Student: What surface does the binder cover on this Pseudomonas cation transporter? The target sequence, possibly a single domain, is: MTLNIQDLTKHVKDKKVDELDLISMEGGSYVLHALVNGKSVPVQGSTGEPLHVASLEEARKVLSAVPDVKLFMTQAVAHDEMVGLDSVQPESSRHEIPLRSSL

The starting minibinder is: MSRRERLERVSYRLGLAQLLRAFHNEGKIEPEDIEEYVNYYTREIPESDPYVRRLRRFVRALKRGDRRRARRIIERVVRDLARERRRLRQ

This is the structural model for those sequences.
């Protein structure tokens, strides 16, 4: 299941979205997911591709019509180059950020 | 291919692999949606490329529900790419 921005906006208005997750990738871009009914659902761009934003500011512009909902930022990049062991990689870091920029 | 170009390639591939690992570890994203990410971000890489072939094995393991095999595959892809990037940065 995937959502475009219009679908996302409607689902948030209907209280079906528990949170949004802006997931950073190596190379300075982000993808967006919505937590719906226990599932993390990709948000799509206008032609069905994964929604791809270059910055938090761009993400906020794209989300401008979306009602208040919790927004998290998740860094998918781990310290893989710093670990000399064959152990499980450290978990991604995740923190809540404001949906709207201040001033 | 220049060192800068190789470094950019490996960084791109590592970033996708880390994203896929994060999706798998969270366990809330459907395998079909993970497959769409693989399809999209490897669309300009030949299907014969060992990187793409490893990611296809990862997706197949996810679709079969073989979580341990899927984890093992993606962790090794990440490890190998991280090692390669380290070598290119020296």
């Amino acid at each position: 299941m995937t959502l475009n921005i219009q679908d996302l906006t409607k689902h948030v208005k209907d209280k079906k979205v528990d949170e949004l997750d802006l997931i950073s990738m190596e190379g300075g871009s982000y993808v967006l997911h919505a937590l719906v009914n226990g599932k993390s659902v990709p948000v799509q761009g206008s032609t069905g591709e994964p929604l791809h934003v270059a910055s938090l500011e761009e993400a906020r512009k794209v989300l401008s019509a979306v009602p208040d909902v919790k927004l998290f930022m998740t860094q998918a990049v781990a310290h893989d180059e710093m670990v000399g062991l064959d152990s499980v990689q450290p978990e991604s870091s995740r923190h809540e950020i404001p949906l709207r920029s201040s001033l | 291919m220049s060192r800068r170009e190789r470094l950019e390639r490996v960084s791109y591939r590592l970033g996708l692999a880390q994203l896929l690992r994060a999706f798998h570890n969270e366990g809330k994203i459907e395998p079909e949606d993970i497959e769409e990410y693989v399809n999209y971000y490897t669309r300009e890489i030949p299907e014969s490329d060992p990187y793409v072939r490893r990611l296809r094995r990862f997706v197949r393991a996810l679709k079969r529900g073989d979580r341990r095999r899927a984890r093992r595959i993606i962790e090794r892809v990440v490890r190998d790419l991280a090692r390669e990037r380290r070598r290119l940065r020296q």

Tutor: It covers a strand face carrying the target's I23, M25, V31, H33 and P42, plus loops around P50 and D80. Every structure and effect here is predicted, not measured. Each trial is compared with the template, the best design so far.

Student: Is predicted binding preserved, improved or reduced following Y37E/R79Y?

Tutor: Greatly reduced, with no reliable pose. The binder's Y37, on helix 2, lies against the target's V31, H33, P42 and P50 and hydrogen-bonds to H33. A charged glutamate probably suits that largely nonpolar patch poorly, though replacing the binder's R79, which lacks a stable contact, could contribute.

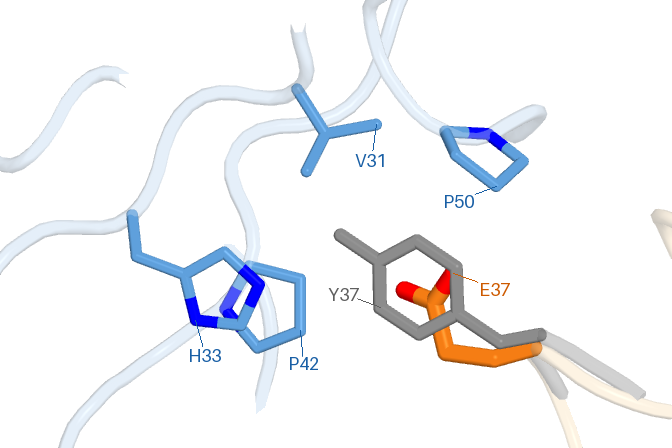
Y37E laid onto the template's pose near the target's V31, H33, P42 and P50, with the old side chain gray, the new orange and target residues blue. The close-ups each come from a single predicted structure, whose polar contacts are dashed; the description keeps to bonds found in a majority of the models.

Student: Would Y40W/Y41K be preferred over the template?

Tutor: No, the template is predicted to bind better. W40 keeps the tyrosine's contacts with the target's E49 and P50, while K41 trades the target's M25 for a hydrogen bond to H52. Losing nonpolar contact may hurt, but neither substitution is isolated.

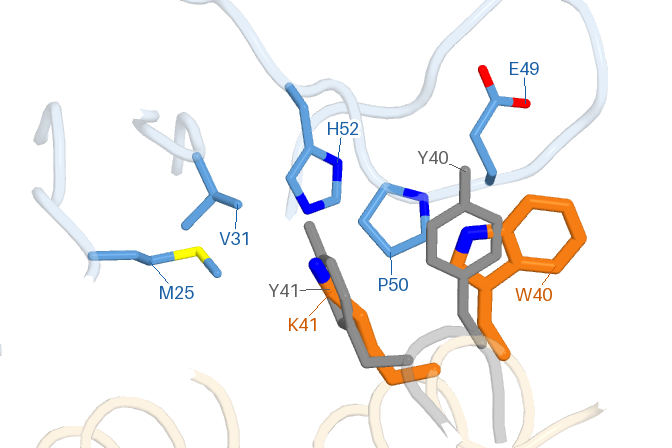
Y40W/Y41K with the target's M25, V31, E49, P50 and H52.

Student: Compare R71Y with the template: which should bind more tightly?

Tutor: Neither; they look equivalent in the predictions. On helix 4, arginine touches the target's V88 and tyrosine finds no lasting partner, so that contact seems dispensable.

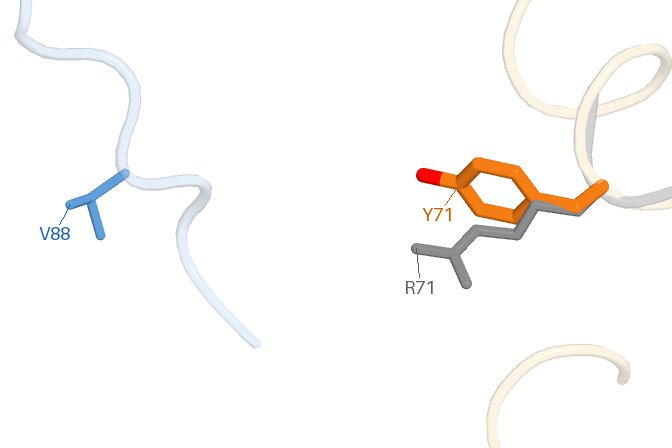
R71Y with the target's V88.

Student: Any predicted binding penalty from E36W?

Tutor: None; it's a large bonus. The glutamate on helix 2 has no regular partner, whereas tryptophan rests against the target's T2, P42, Q44, E49 and P50. Its broad rings probably bury surface that was unused. Elsewhere, the binder's A22 gains the target's A76, while its V78 and A82 leave the target's D80. This variant becomes the template.

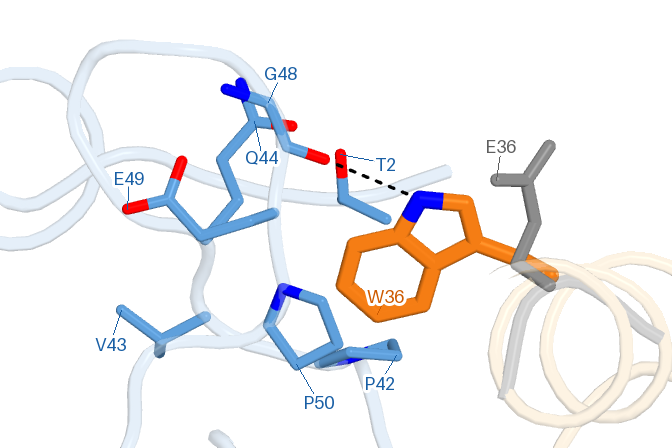
E36W with the target's T2, P42, Q44, E49 and P50.

Student: Does S11G preserve, improve or reduce predicted binding?

Tutor: It preserves it. This helix 1 serine only grazes the target's E26, so glycine gives up little.

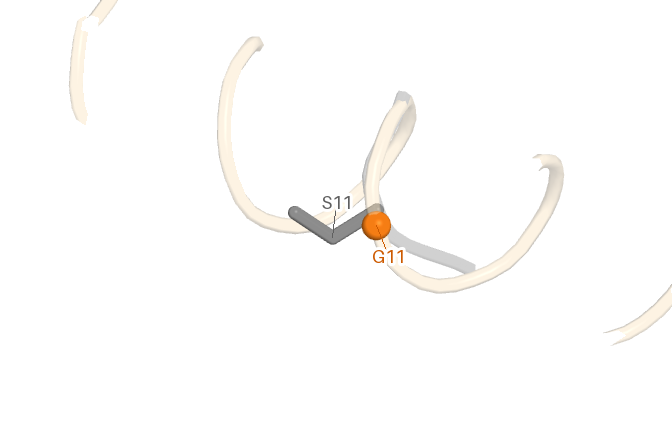
S11G, with no target residue near enough to draw.

Student: Would the predictions prefer E30D to the template?

Tutor: No; neither binds better. Both acidic side chains form a salt bridge from this binder loop to the target's K39, so the shorter reach apparently suffices.

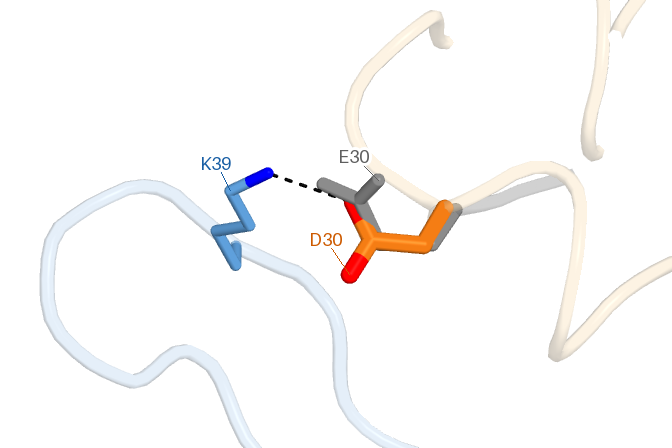
E30D with the target's K39.

Student: Which is expected to bind more tightly, W36F or the template?

Tutor: The template. Phenylalanine retains the target's T2, P42, E49 and P50 but loses Q44, suggesting that a single ring covers this patch less fully.

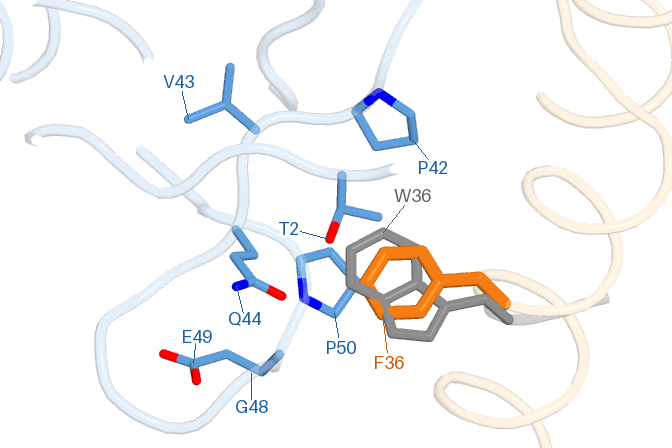
W36F with the target's T2, P42, Q44, E49 and P50.

Student: Does Y41I carry a predicted binding penalty?

Tutor: Yes. In this template, the helix 2 tyrosine meets the target's M25 and hydrogen-bonds to H52. Isoleucine holds neither, and the binder's Y37 also loses the target's V31. Being hydrophobic seems insufficient without tyrosine's reach or hydroxyl.

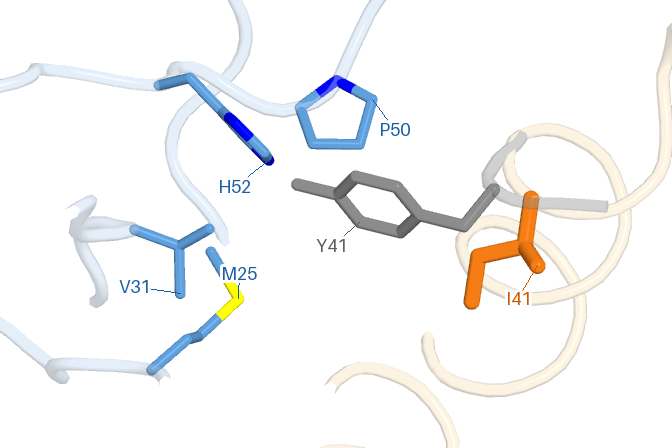
Y41I with the target's M25, V31, P50 and H52.

Student: What happens to predicted binding following L19F?

Tutor: It is preserved. Here the helix 1 leucine touches the target's M25, and phenylalanine adds I23 and V31. Other contacts shift too, with the binder's R85 swapping the target's E26 for D80. Broader contact brings no net gain.

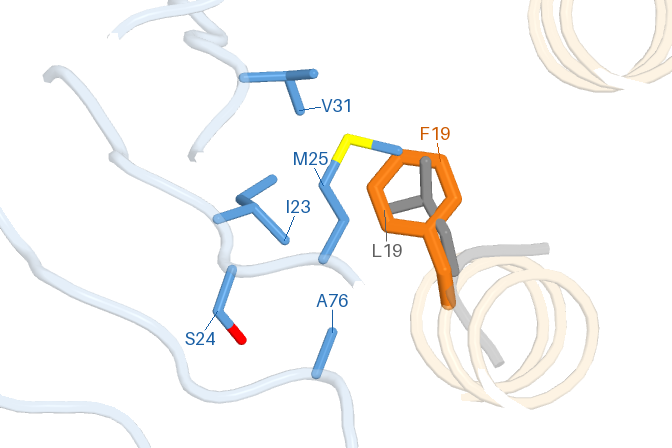
L19F with the target's I23, M25 and V31.

Student: Would D33F/Y37F be favored over the template?

Tutor: No, the template is predicted to bind far better, and the variant has no dependable pose. The binder's D33 hydrogen-bonds to the backbone of the target's M1 and touches P42, while its Y37 hydrogen-bonds to the target's H33. Phenylalanine can make neither bond, which may explain the loss, but the blame cannot be apportioned.

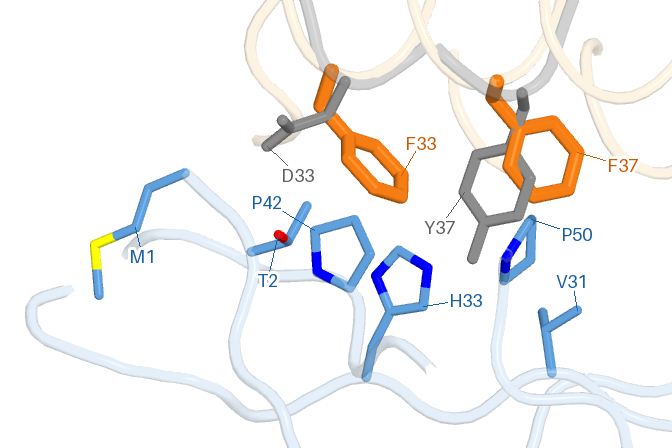
D33F/Y37F laid onto the template's pose near the target's M1, H33, P42 and P50.

Student: Compare S11H with the template: which has the tighter modelled binding?

Tutor: Neither. Histidine, like serine, merely brushes the target's E26, consistent with a peripheral position.

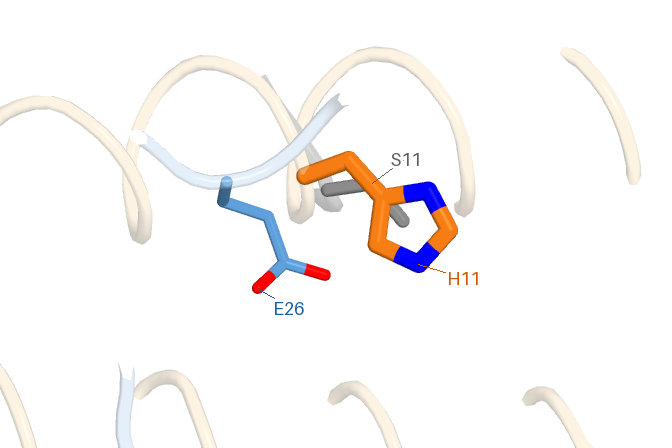
S11H with the target's E26.

Student: Any expected penalty from D33N?

Tutor: None, and no bonus either. Asparagine keeps the hydrogen bond to the target's M1 backbone and the contact with P42, so the negative charge looks unnecessary.

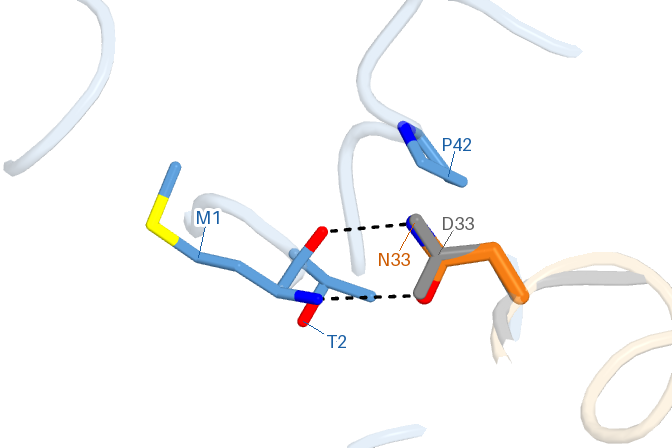
D33N with the target's M1, T2 and P42.

Student: Is computed binding preserved, improved or reduced by I45M?

Tutor: Preserved. Neither side chain at this binder loop position consistently reaches the target.

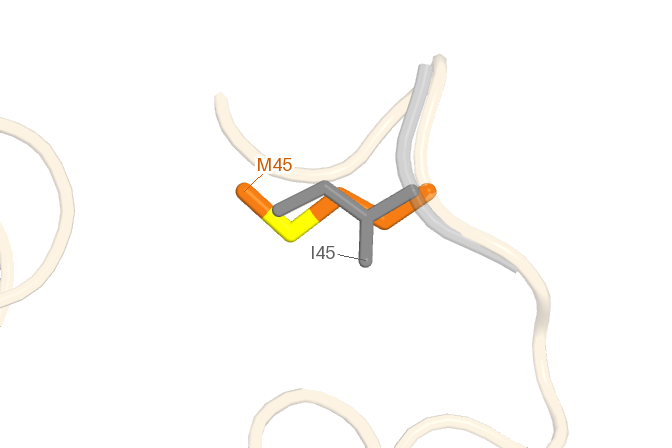
I45M, with no target residue in drawing range.

Student: Would Q18R/W36Q be preferred for engaging the target?

Tutor: No, predicted binding is weaker. On helix 1, R18 exchanges contact with the target's V77 for salt bridges to its E26, D80 and E81, but Q36 only skims the target's T2 and Q44. Given the W36F result, losing tryptophan's broad contact is the likely cause; arginine's own effect is unknown.

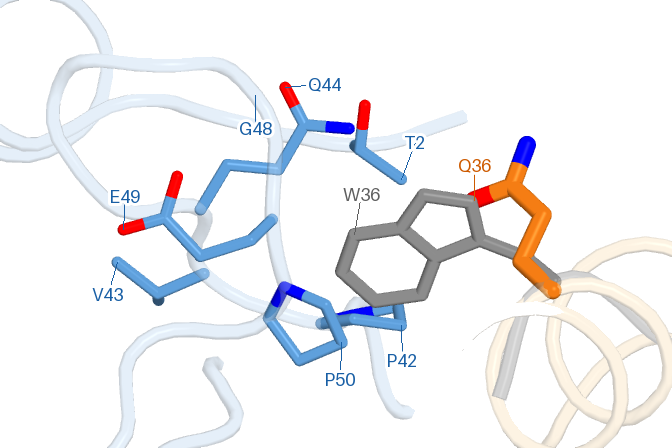
W36Q with the target's T2, P42, Q44, E49 and P50.

Student: Between W36R/Y37L and the template, which should bind more tightly?

Tutor: The template, by a wide predicted margin; the variant's placement is uncertain. Both rings around the target's P42 and P50 disappear, and leucine cannot hydrogen-bond to its H33. Flat rings suit proline surfaces, so both losses plausibly contribute.

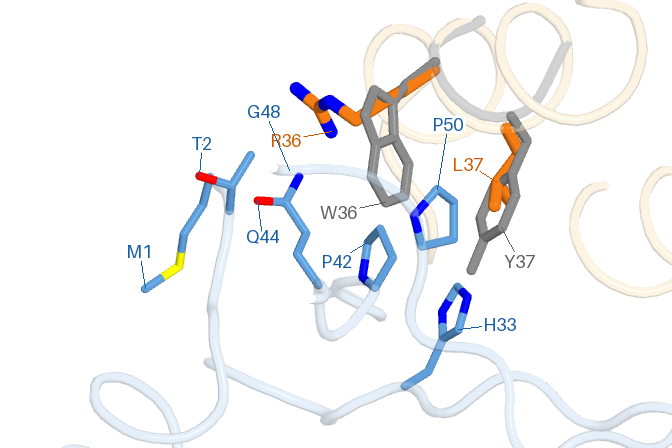
W36R/Y37L laid onto the template's pose near the target's T2, H33, P42 and P50.

Student: Any modelled binding penalty from E30P/Y41W?

Tutor: Yes, a large one. P30 loses the salt bridge to the target's K39 and may distort the binder's loop. W41 contacts the target's M25, V31, P50 and H52, but lacks tyrosine's hydrogen bond to H52, and the binder's Y37 loses V31. Either substitution could be responsible.

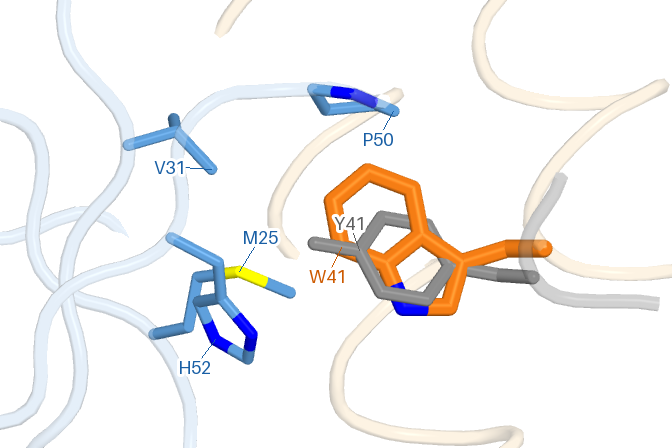
Y41W with the target's M25, V31, P50 and H52.

Student: Does F23L/T42V preserve, improve or reduce predicted binding?

Tutor: It improves it, and becomes the template. On helix 1, leucine meets the target's H33 just as phenylalanine does. The binder's position 42 has no persistent contact either way, and its I29 loses the target's H33 and S40. These contacts don't explain the gain, and neither substitution can be credited alone.

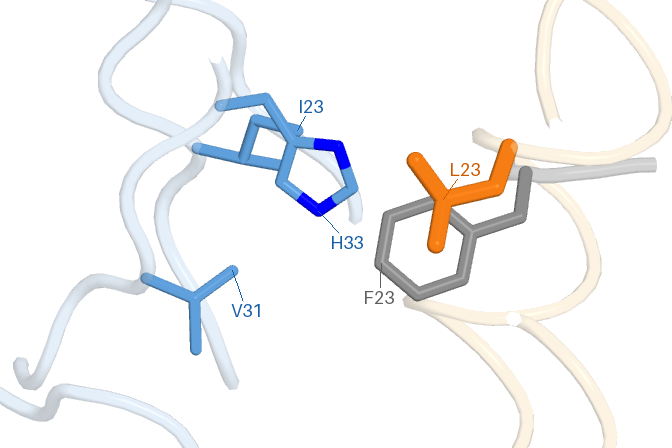
F23L with the target's I23, V31 and H33.

Student: Would the predictions favor G15A/R21M over this template?

Tutor: No; neither binds better. On helix 1, alanine, like glycine, hardly reaches the target's M25 and E26. M21 exchanges a salt bridge with the target's D80 for contact with P90. The binder's Q18 also loses its hydrogen bond to D80, but its R85 gains a salt bridge there, perhaps compensating.

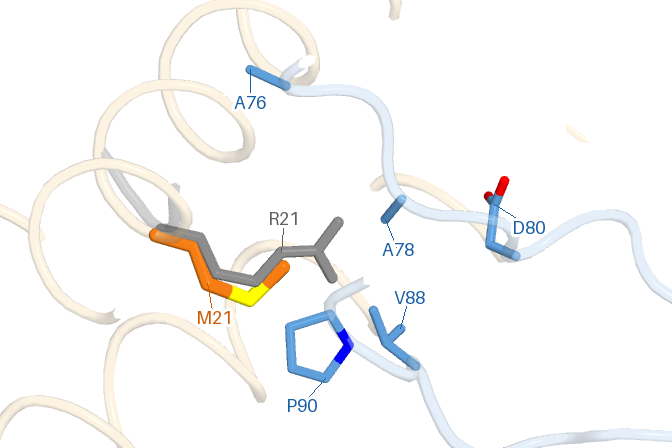
R21M with the target's A76, A78, D80, V88 and P90.

Student: Compare Q18F with the template: which is predicted to bind more tightly?

Tutor: Neither; they look alike. Phenylalanine keeps the target's V77 but loses the hydrogen bond to D80, and the binder's R21 loses its D80 salt bridge. Those polar links appear expendable.

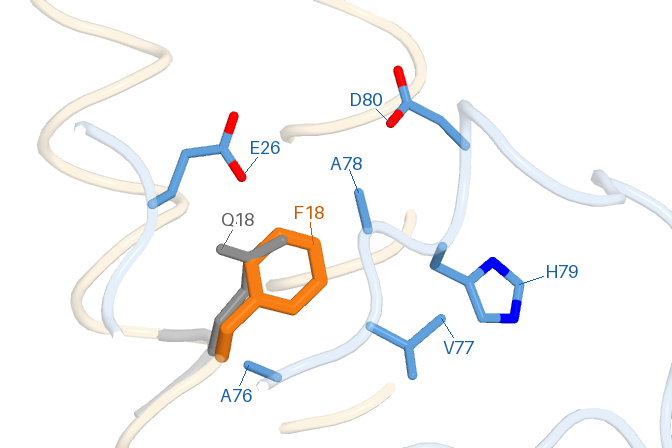
Q18F with the target's V77, A78 and D80.

Student: Which design comes out best overall?

Tutor: The one carrying F23L/E36W/T42V, with a confidently modelled interface and far better predicted binding than the start: MSRRERLERVSYRLGLAQLLRALHNEGKIEPEDIEWYVNYYVREIPESDPYVRRLRRFVRALKRGDRRRARRIIERVVRDLARERRRLRQ

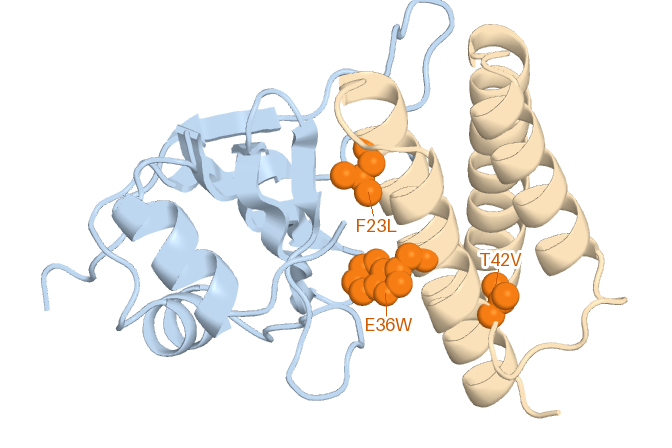
The final complex, with the target pale blue, the binder pale orange and side chains differing from the start as orange spheres.

Student: So what does this target want from a binder?

Tutor: The predictions favor aromatic side chains along the binder's helix 2: W36 spanning the target's T2, P42, Q44, E49 and P50, and Y41 reaching its M25 and H52. They also favor keeping Y37 against the target's H33, though it only changes alongside other substitutions.

Around that core, they accept leucine or phenylalanine at binder position 19, either acid at 30 facing the target's K39, and aspartate or asparagine at 33. L23 and V42 are favored as a pair. Binder positions 11, 45 and 71 look tolerant, as do the links from 18 and 21 to the target's D80.

They disfavor shrinking W36, replacing Y41 with isoleucine, and every tested pair that removes Y37 or Y41. Extra contacts or salt bridges elsewhere are no guarantee of stronger predicted binding.